# Shaping an antibody against a Caulobacter DUF6950 protein

The target is a DUF6950 domain-containing protein from Caulobacter.

Target sequence: MIHPLDLRVQVAEATRAAFEGHAFAWGHYDCVRLAAFAALGMGYAPRLLRGGFYRTALGARRAIRRTGFASLEAAIDDLGLPRLGWAYALPSDIVALPSGEDWPALGVVMDQNHVLAFSNVDGLCRIARPAPSDIKILWSAPPCLKQP

Starting antibody Fv, each chain numbered sequentially: VH: QVQLQQSDAELVKPGASVKISCKASGYTSPTVIIHWVKQKPEQGLEWIGYINLEYGITKYNEKFKGKATLTADKSSSTAYMQLNSLTSEDSAVYFCKMIPENYWGQGTTLTVSS VL: DIVMTQSQKFMSTSLGNRVSVTCKASQNVQSFLAWFQQKPGQSPKTLIYSASTRFSGVPDRFTGSGSGTDFTLTINNVQSEDLAEYFCQQSADPPLTFGGGTKLEIK

Modelled complex:
């Protein structure tokens, strides 16, 4: 009943409502939960959420490895989302951003020019306008065709 | 069995318009993006723009704004490119390309001749 | 616009050799880079996307490498059917520009 683009917009708006303005907190308001929220809204079942609860950066890494994934990137790839160029970005797509760490930060596309992500400056989840060179990966998240 | 079938070659006069089609079939992706690419002999490939077949969202190379108009008919899985105010510089082979499946159409030769 | 440069317009090699086609971006394109093969009189065919991922049906003697600004398509054990022109294209930022192409000749 919902047009695929309308679903993308609704999920992007719901993700923004759920995360914008919240301070980063491992296991509660973090980039994994942000990306997973959008993926769930688009009808995917992220296996990376099966790694259990965590409250620290080390705990988060352990949780991802408990799922069997070697990296955060591999966990997102497991959803079956094709990697496309940033030029193709649509609402509710998932992006990898620089983090200063071995693994990326994650964001959710709001529109062609804007991404919702946790800020490096104050730790708050904010809408940002990234430069194309800041986008390391774009995962395209069309409505999931699998029916429950 | 993904296929992109383009319309036949066109011979047209300067100042005319032409509409080239690209019909997609055999794909399974819920979203298909059709790119249009121009190739002149010895000049390589030039990106014109894309259209999202499902949403109708377009993006253009600024060089082709006003020259090219991209449209789509979702029910027939067909993308169209209209080229306006044709000159001899528009004589080329025009390709469509599908994303994410990464297949190319066979090309449509446009000849603009006085 | 992001300029994609393929510095070698022509390359010549022998059957069985290894050849590398290079592509340089004027700005960081991360891994948003594809490689295409175009044989004389034919439409292009996709070889590599996302810098290093082979498209379905592409022989494993074709490999893509690089990220950021410097990219390489390597053809191992060159075959006679590899006579073609090879193009790179970036998809990081519109317009989605192509390299100028590299024509591979086989002696």
């Amino acid at each position: 009943m919902i047009h695929p683009l309308d679903l993308r917009v609704q999920v992007a708006e719901a993700t923004r409502a759920a995360f914008e303005g919240h301070a980063f907190a491992w296991g509660h308001y973090d980039c994994v939960r942000l990306a997973a929220f959008a993926a769930l809204g688009m009808g995917y079942a992220p296996r990376l959420l099966r790694g259990g609860f965590y409250r620290t950066a080390l705990g988060a890494r352990r949780a991802i490895r408990r799922t069997g994934f070697a990296s955060l990137e591999a966990a997102i790839d497991d959803l079956g989302l094709p990697r496309l160029g940033w030029a193709y970005a649509l609402p509710s797509d998932i992006v990898a951003l620089p983090s200063g760490e071995d693994w990326p930060a994650l964001g959710v596309v709001m529109d062609q020019n804007h991404v919702l992500a946790f800020s490096n400056v104050d730790g708050l989840c904010r809408i940002a306008r990234p430069a194309p060179s800041d986008i390391k990966i774009l995962w395209s998240a069309p409505p999931c065709l699998k029916q429950p | 069995q993904v296929q992109l079938q383009q319309s036949d070659a066109e011979l047209v006069k300067p100042g005319a318009s032409v509409k080239i089609s690209c019909k997609a079939s055999g794909y399974t992706s819920p979203t298909v993006i059709i790119h249009w690419v121009k190739q002149k002999p010895e000049q390589g490939l030039e990106w014109i723009g894309y259209i999202n077949l499902e949403y109708g969202i377009t993006k253009y190379n600024e060089k082709f704004k006003g020259k090219a108009t991209l449209t789509a008919d979702k029910s027939s899985s067909t993308a169209y490119m209209q080229l306006n105010s044709l000159t001899s510089e528009d004589s080329a082979v025009y390709f469509c390309k599908m994303i994410p499946e990464n297949y190319w159409g066979q090309g449509t030769t446009l000849t603009v001749s006085s | 616009d992001i300029v994609m440069t393929q510095s070698q317009k022509f390359m010549s090699t022998s059957l069985g050799n290894r050849v590398s086609v290079t592509c340089k971006a004027s700005q960081n394109v991360q891994s948003f880079l594809a490689w295409f093969q175009q044989k004389p009189g034919q439409s292009p065919k996709t070889l590599i996307y996302s810098a290093s991922t082979r498209f379905s049906g592409v022989p494993d003697r074709f490999t893509g490498s690089g990220s950021g600004t410097d990219f390489t398509l390597t053809i191992n054990n060159v075959q006679s059917e590899d006579l073609a022109e090879y193009f790179c294209q970036q998809s990081a930022d519109p317009p989605l520009t192509f390299g100028g192409g590299t024509k591979l000749e086989i002696k």

All structures and outcomes here are computed, so "superior" and "inferior" reflect predicted interface scores, not measured affinities.

## The interface edges and CDR-L1

Problem: How does a mutant with heavy P30K, heavy N102D and light D93S compare with the start?

Solution: It is inferior by the score. Heavy Pro30 originally rests against target Pro142 and Leu145, light Asp93 meets target Pro132, and heavy Asn102 has no lasting contact. Lysine may suit that nonpolar patch poorly, but the mutant yields no reliable structure to check.

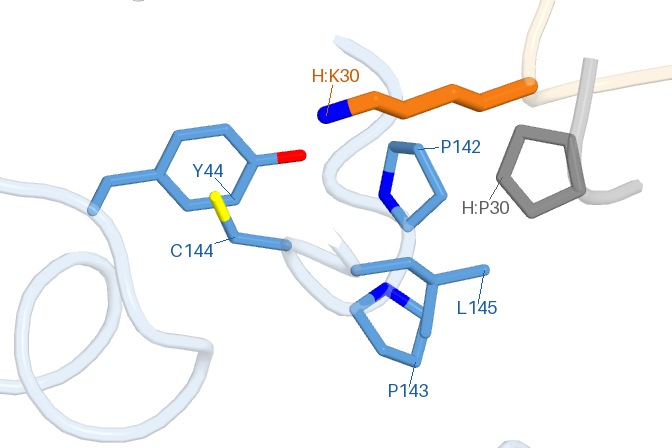
Heavy P30K near target Pro142 and Leu145, with the old side chain gray, the new one orange and target residues blue. Each close-up shows one of several predicted models, with close polar atoms joined by dashes; the description keeps to bonds found in a majority of the models.

Problem: What do heavy N52Q, light F32M and light F55H do?

Solution: The predicted effect is positive, making this the best design so far. Light Met32 gives up phenylalanine's contact with target Leu84 but keeps Gly85, Trp86, Ile135 and Ile137, while light Leu96 gains target Ala87. Flexible methionine may fit this hydrophobic surface more easily. The other new residues make no persistent contact, though neither can be denied credit.

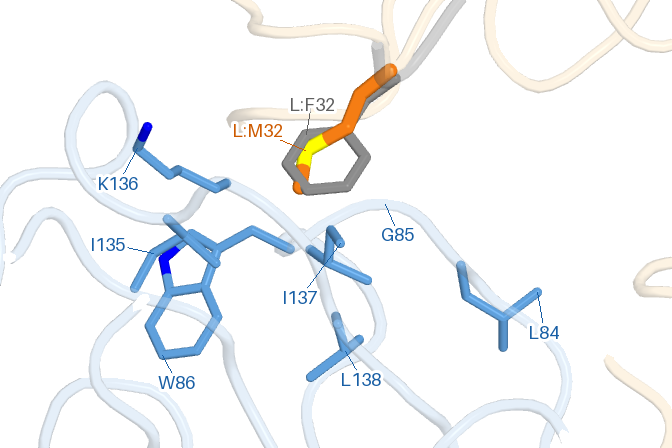
Light F32M beside target Leu84, Gly85, Trp86, Ile135 and Ile137.

## CDR-H2 and the light loops

Problem: How do heavy Y50F, heavy Y55H and light N28D fare?

Solution: The mutant is far inferior, with no dependable model. Beforehand, heavy Tyr55 lies against target His3, Pro4 and Leu5, and light Asn28 against target Ser133. Heavy Tyr50 packs against target Tyr88 and hydrogen-bonds to the Ala87 backbone. Phenylalanine lacks the hydroxyl for that bond, a plausible cost.

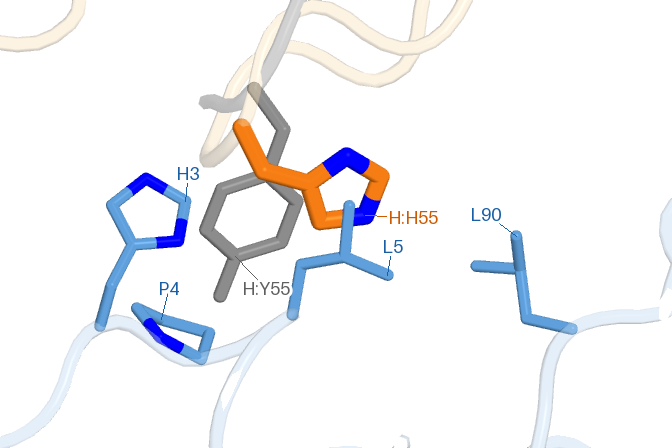
Heavy Y55H near target His3, Pro4, Leu5 and Leu90.

Problem: What about heavy T31S, heavy Y55K and light M32I?

Solution: The predicted effect is strongly negative, and the placement is uncertain. Heavy Thr31 only grazes target Pro142, so the other replacements are likelier causes. Lysine removes the ring beside target Leu5, and branched isoleucine may not follow methionine's path along target Trp86 and Ile135.

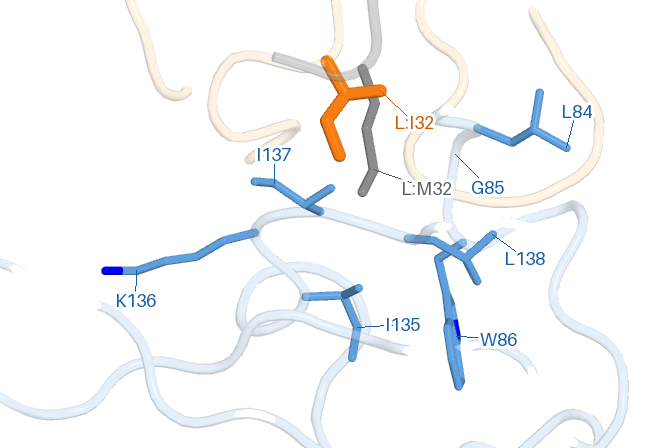
Light M32I beside target Trp86, Ile135 and Ile137.

Problem: What follows from light Q30R, P94K and L96F?

Solution: By the score, this mutant is far inferior. The best design so far bonds light Gln30 to the target Ser133 backbone, while light Pro94 and Leu96 cover target Ala87, with Leu96 also reaching Tyr88. Extra bulk could crowd this site, and arginine could repel target Lys136, but no trustworthy structure emerges.

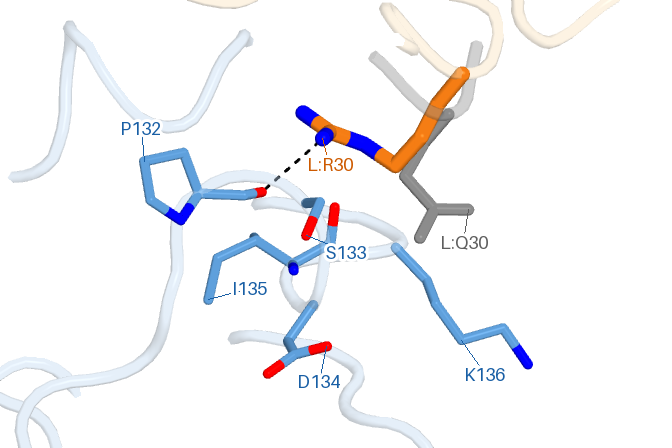
Light Q30R near target Ser133, Ile135 and Lys136.

Problem: How does heavy Y55H fare with heavy I99V and light V29I?

Solution: The mutant is superior and becomes the best design so far. Heavy His55 trades target His3 and Pro4 for Leu90 while keeping Leu5. Heavy Val99 leaves target Leu84 but retains Tyr88, and light Ile29 has no stable contact. Heavy Thr31 gains a hydrogen bond to target Ser140, and heavy Glu54 reaches target Pro4. Smaller side chains may let the heavy loops settle differently. Y55H alone probably does not explain the earlier loss.

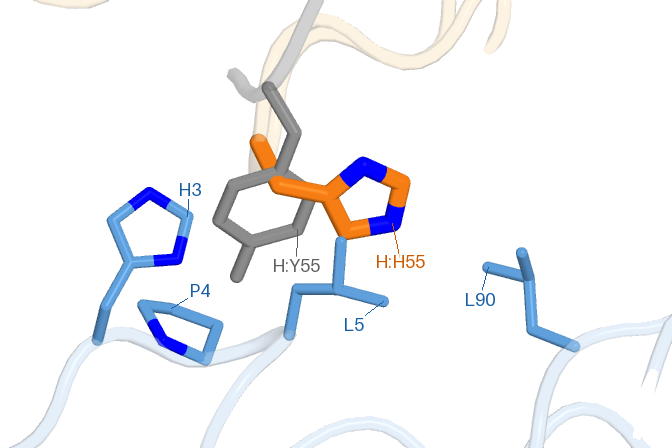
Heavy Y55H among target His3, Pro4, Leu5 and Leu90.

## Around CDR-L3

Problem: What happens with heavy S29D, heavy E54V and light L96P?

Solution: A large negative effect is predicted, and the antibody shifts. Heavy Val54 touches target His3 but loses glutamate's salt bridge to Arg8. Heavy position 29 stays peripheral. Light Pro96 still meets target Ala87 and Tyr88, yet heavy Ile33 loses Tyr88. The missing charge or proline's constraint on the loop could be responsible.

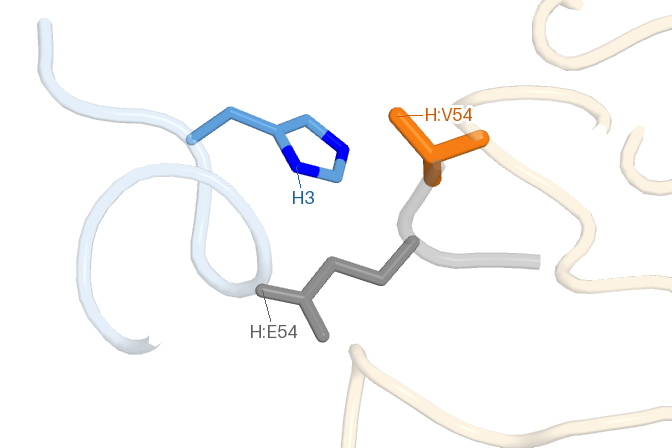
Heavy E54V near target His3, with the old binder laid onto the new pose.

Problem: What is the effect of heavy S29N, light S91A and light L96S?

Solution: The mutant scores as far inferior and cannot be placed reliably. Heavy Ser29 hardly reaches the target. Light Ser91 bonds backbone to backbone with target Trp86 and Ala87, which alanine could also do. Suspicion therefore falls on removing light Leu96's hydrophobic cover from target Ala87 and Tyr88.

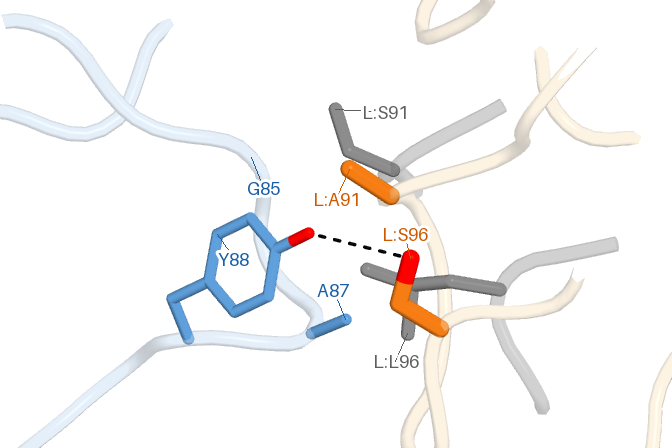
Light S91A and L96S near target Gly85, Ala87 and Tyr88.

Problem: Where do heavy I57L and light Q30N, S52T and P94V lead?

Solution: The effect is predicted to be positive, and this becomes the best design so far. Light Asn30 keeps glutamine's hydrogen bond to the target Ser133 backbone and adds one to the Ile135 backbone, so the shorter amide may fit better. Heavy Leu57 and light Val94 loosen their contacts with target Leu5 and Ala87, respectively. Light Thr52 makes no regular contact.

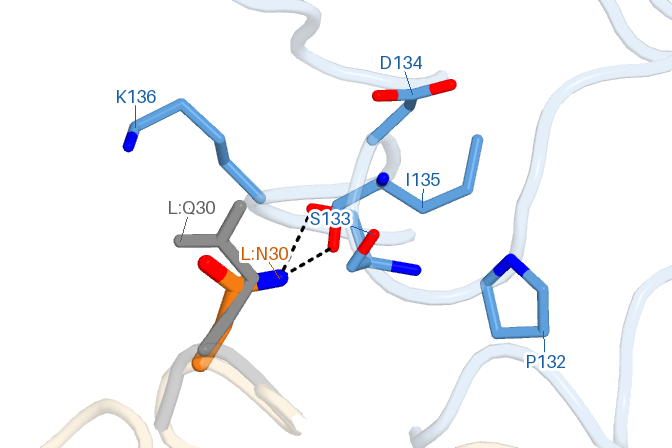
Light Q30N beside target Ser133, Ile135 and Lys136.

## Heavy position 50 and its neighbours

Problem: How do heavy Y50H, heavy H55R and light N28T perform?

Solution: Their predicted effect is negative. Heavy Arg55 gains a salt bridge to target Asp6, and light Thr28 keeps target Ser133. However, heavy His50 loses tyrosine's bond to target Ala87 and its packing against Tyr88. Heavy Ile33 and His35 also lose interactions with target Tyr88, which apparently outweighs the salt bridge.

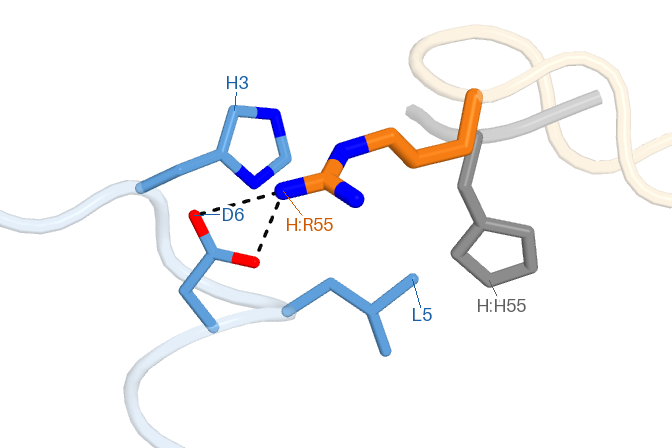
Heavy H55R near target His3, Leu5 and Asp6, with the old binder laid onto the new pose.

Problem: And heavy Y50H together with heavy L57F and V99T?

Solution: This combination is far inferior by the score. Heavy His50 again lacks the bond to target Ala87, and both it and the more polar Thr99 merely skim target Tyr88. Heavy Phe57 only brushes target Gln112. Thinner packing around target Tyr88 is the likely cost.

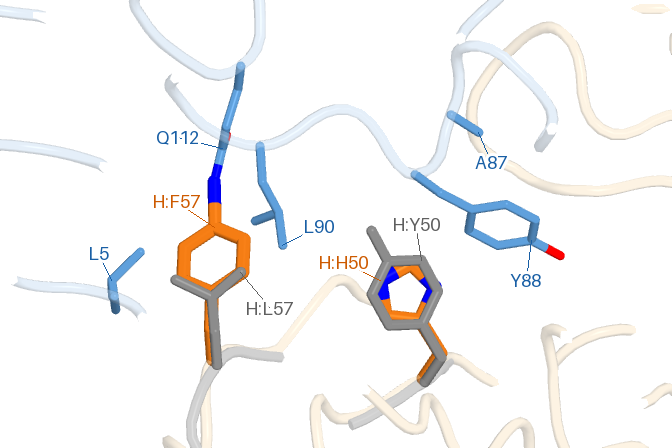
Heavy Y50H and L57F near target Ala87, Tyr88 and Gln112.

## The light chain along target Pro132 to Ile137

Problem: What comes of heavy P30K, light N30Q and light M32H?

Solution: The mutant is inferior. Heavy Lys30 loses target Leu145, and light Gln30 gives up the bond to the target Ile135 backbone. Light His32 bonds there instead but loses methionine's packing against target Trp86, Ile135 and Ile137, seemingly a poor exchange.

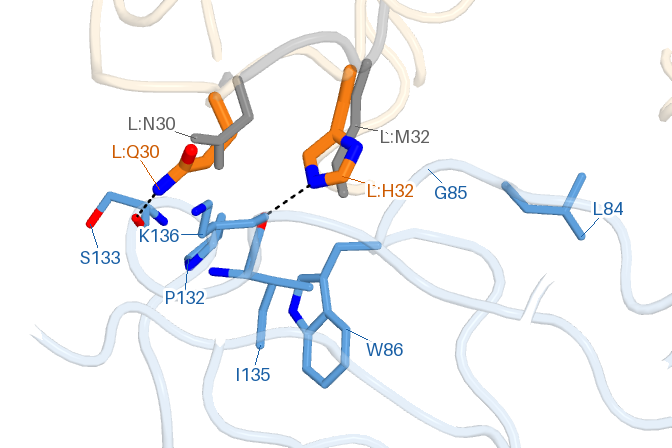
Light M32H and N30Q near target Trp86, Ser133 and Ile135.

Problem: How do light N28G, A92Y and L96V compare?

Solution: The predicted effect is strongly negative. Light Tyr92 reaches much further than alanine, bonding to the target backbone from Ser133 to Ile135. Meanwhile, light Gly28 scarcely meets target Ser133, light Val96 recedes from target Ala87 and Tyr88, and heavy Lys59 loses its bond to target Ala87. These losses may outweigh the new bonds.

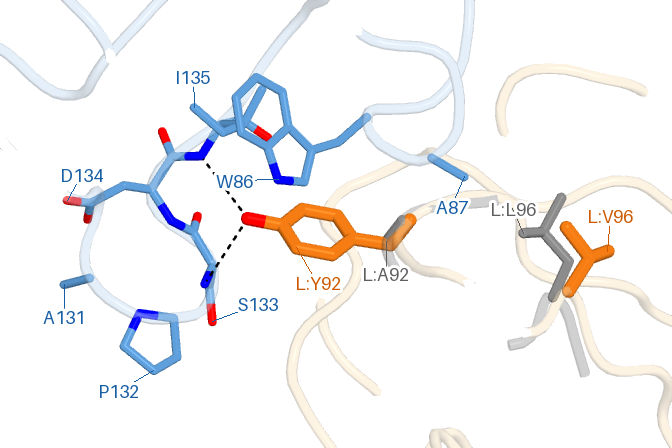
Light A92Y and L96V near target Trp86, Ala87, Ser133 and Ile135.

Problem: What results from light N28T, N30D, M32Q and A92I?

Solution: The score marks it far inferior, and no credible arrangement emerges. At these light positions, Asp30 cannot donate asparagine's side-chain hydrogen bonds, Gln32 brings polarity to a hydrophobic patch, and Ile92 may crowd target Trp86. Thr28 has previously kept its contact with target Ser133. No single cause is isolated.

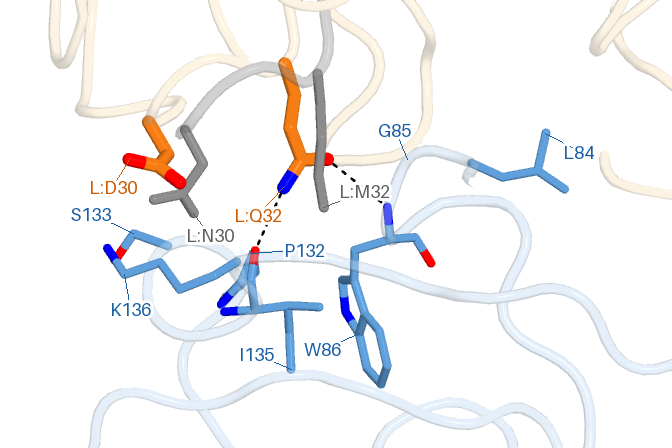
Light M32Q and N30D near target Trp86, Ser133 and Ile135.

## What the target wants

The overall best design carries heavy N52Q, Y55H, I57L and I99V with light V29I, Q30N, F32M, S52T, F55H and P94V. It is far superior to the start by the score, with a confidently predicted interface.

Final sequence: VH: QVQLQQSDAELVKPGASVKISCKASGYTSPTVIIHWVKQKPEQGLEWIGYIQLEHGLTKYNEKFKGKATLTADKSSSTAYMQLNSLTSEDSAVYFCKMVPENYWGQGTTLTVSS VL: DIVMTQSQKFMSTSLGNRVSVTCKASQNINSMLAWFQQKPGQSPKTLIYSATTRHSGVPDRFTGSGSGTDFTLTINNVQSEDLAEYFCQQSADVPLTFGGGTKLEIK

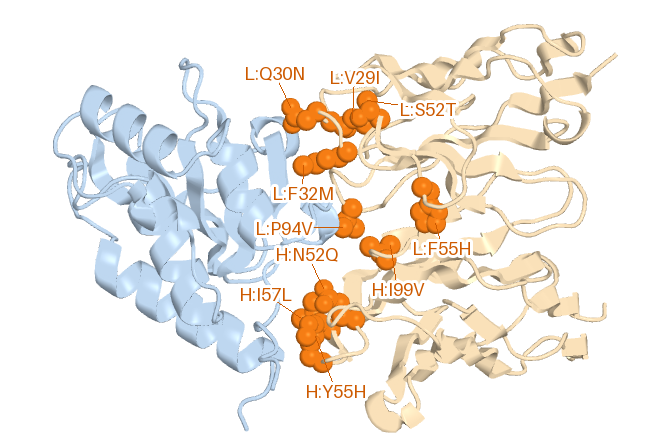
The final complex, with the target pale blue, the binder pale orange and side chains that differ from the start as orange spheres.

Because replacements come in groups, these preferences are inferences. The predictions favor enclosing target Ala87 and Tyr88 with heavy Tyr50's ring and hydroxyl, heavy His35's hydrogen bond, and nonpolar side chains at heavy 33, heavy 99 and light 96. Light Ser91's backbone and heavy Lys59 add bonds to the target backbone there.

They also favor a flexible hydrophobe at light 32 against target Trp86, Ile135 and Ile137, and a short amide at light 30 for the target Ser133 and Ile135 backbone. At the edges, heavy His55 suits target Leu5, and heavy Pro30 suits target Leu145.

They disfavor replacing heavy Tyr50 or light Leu96, making light 32 polar, and gaining peripheral bonds at the expense of packing around target Tyr88.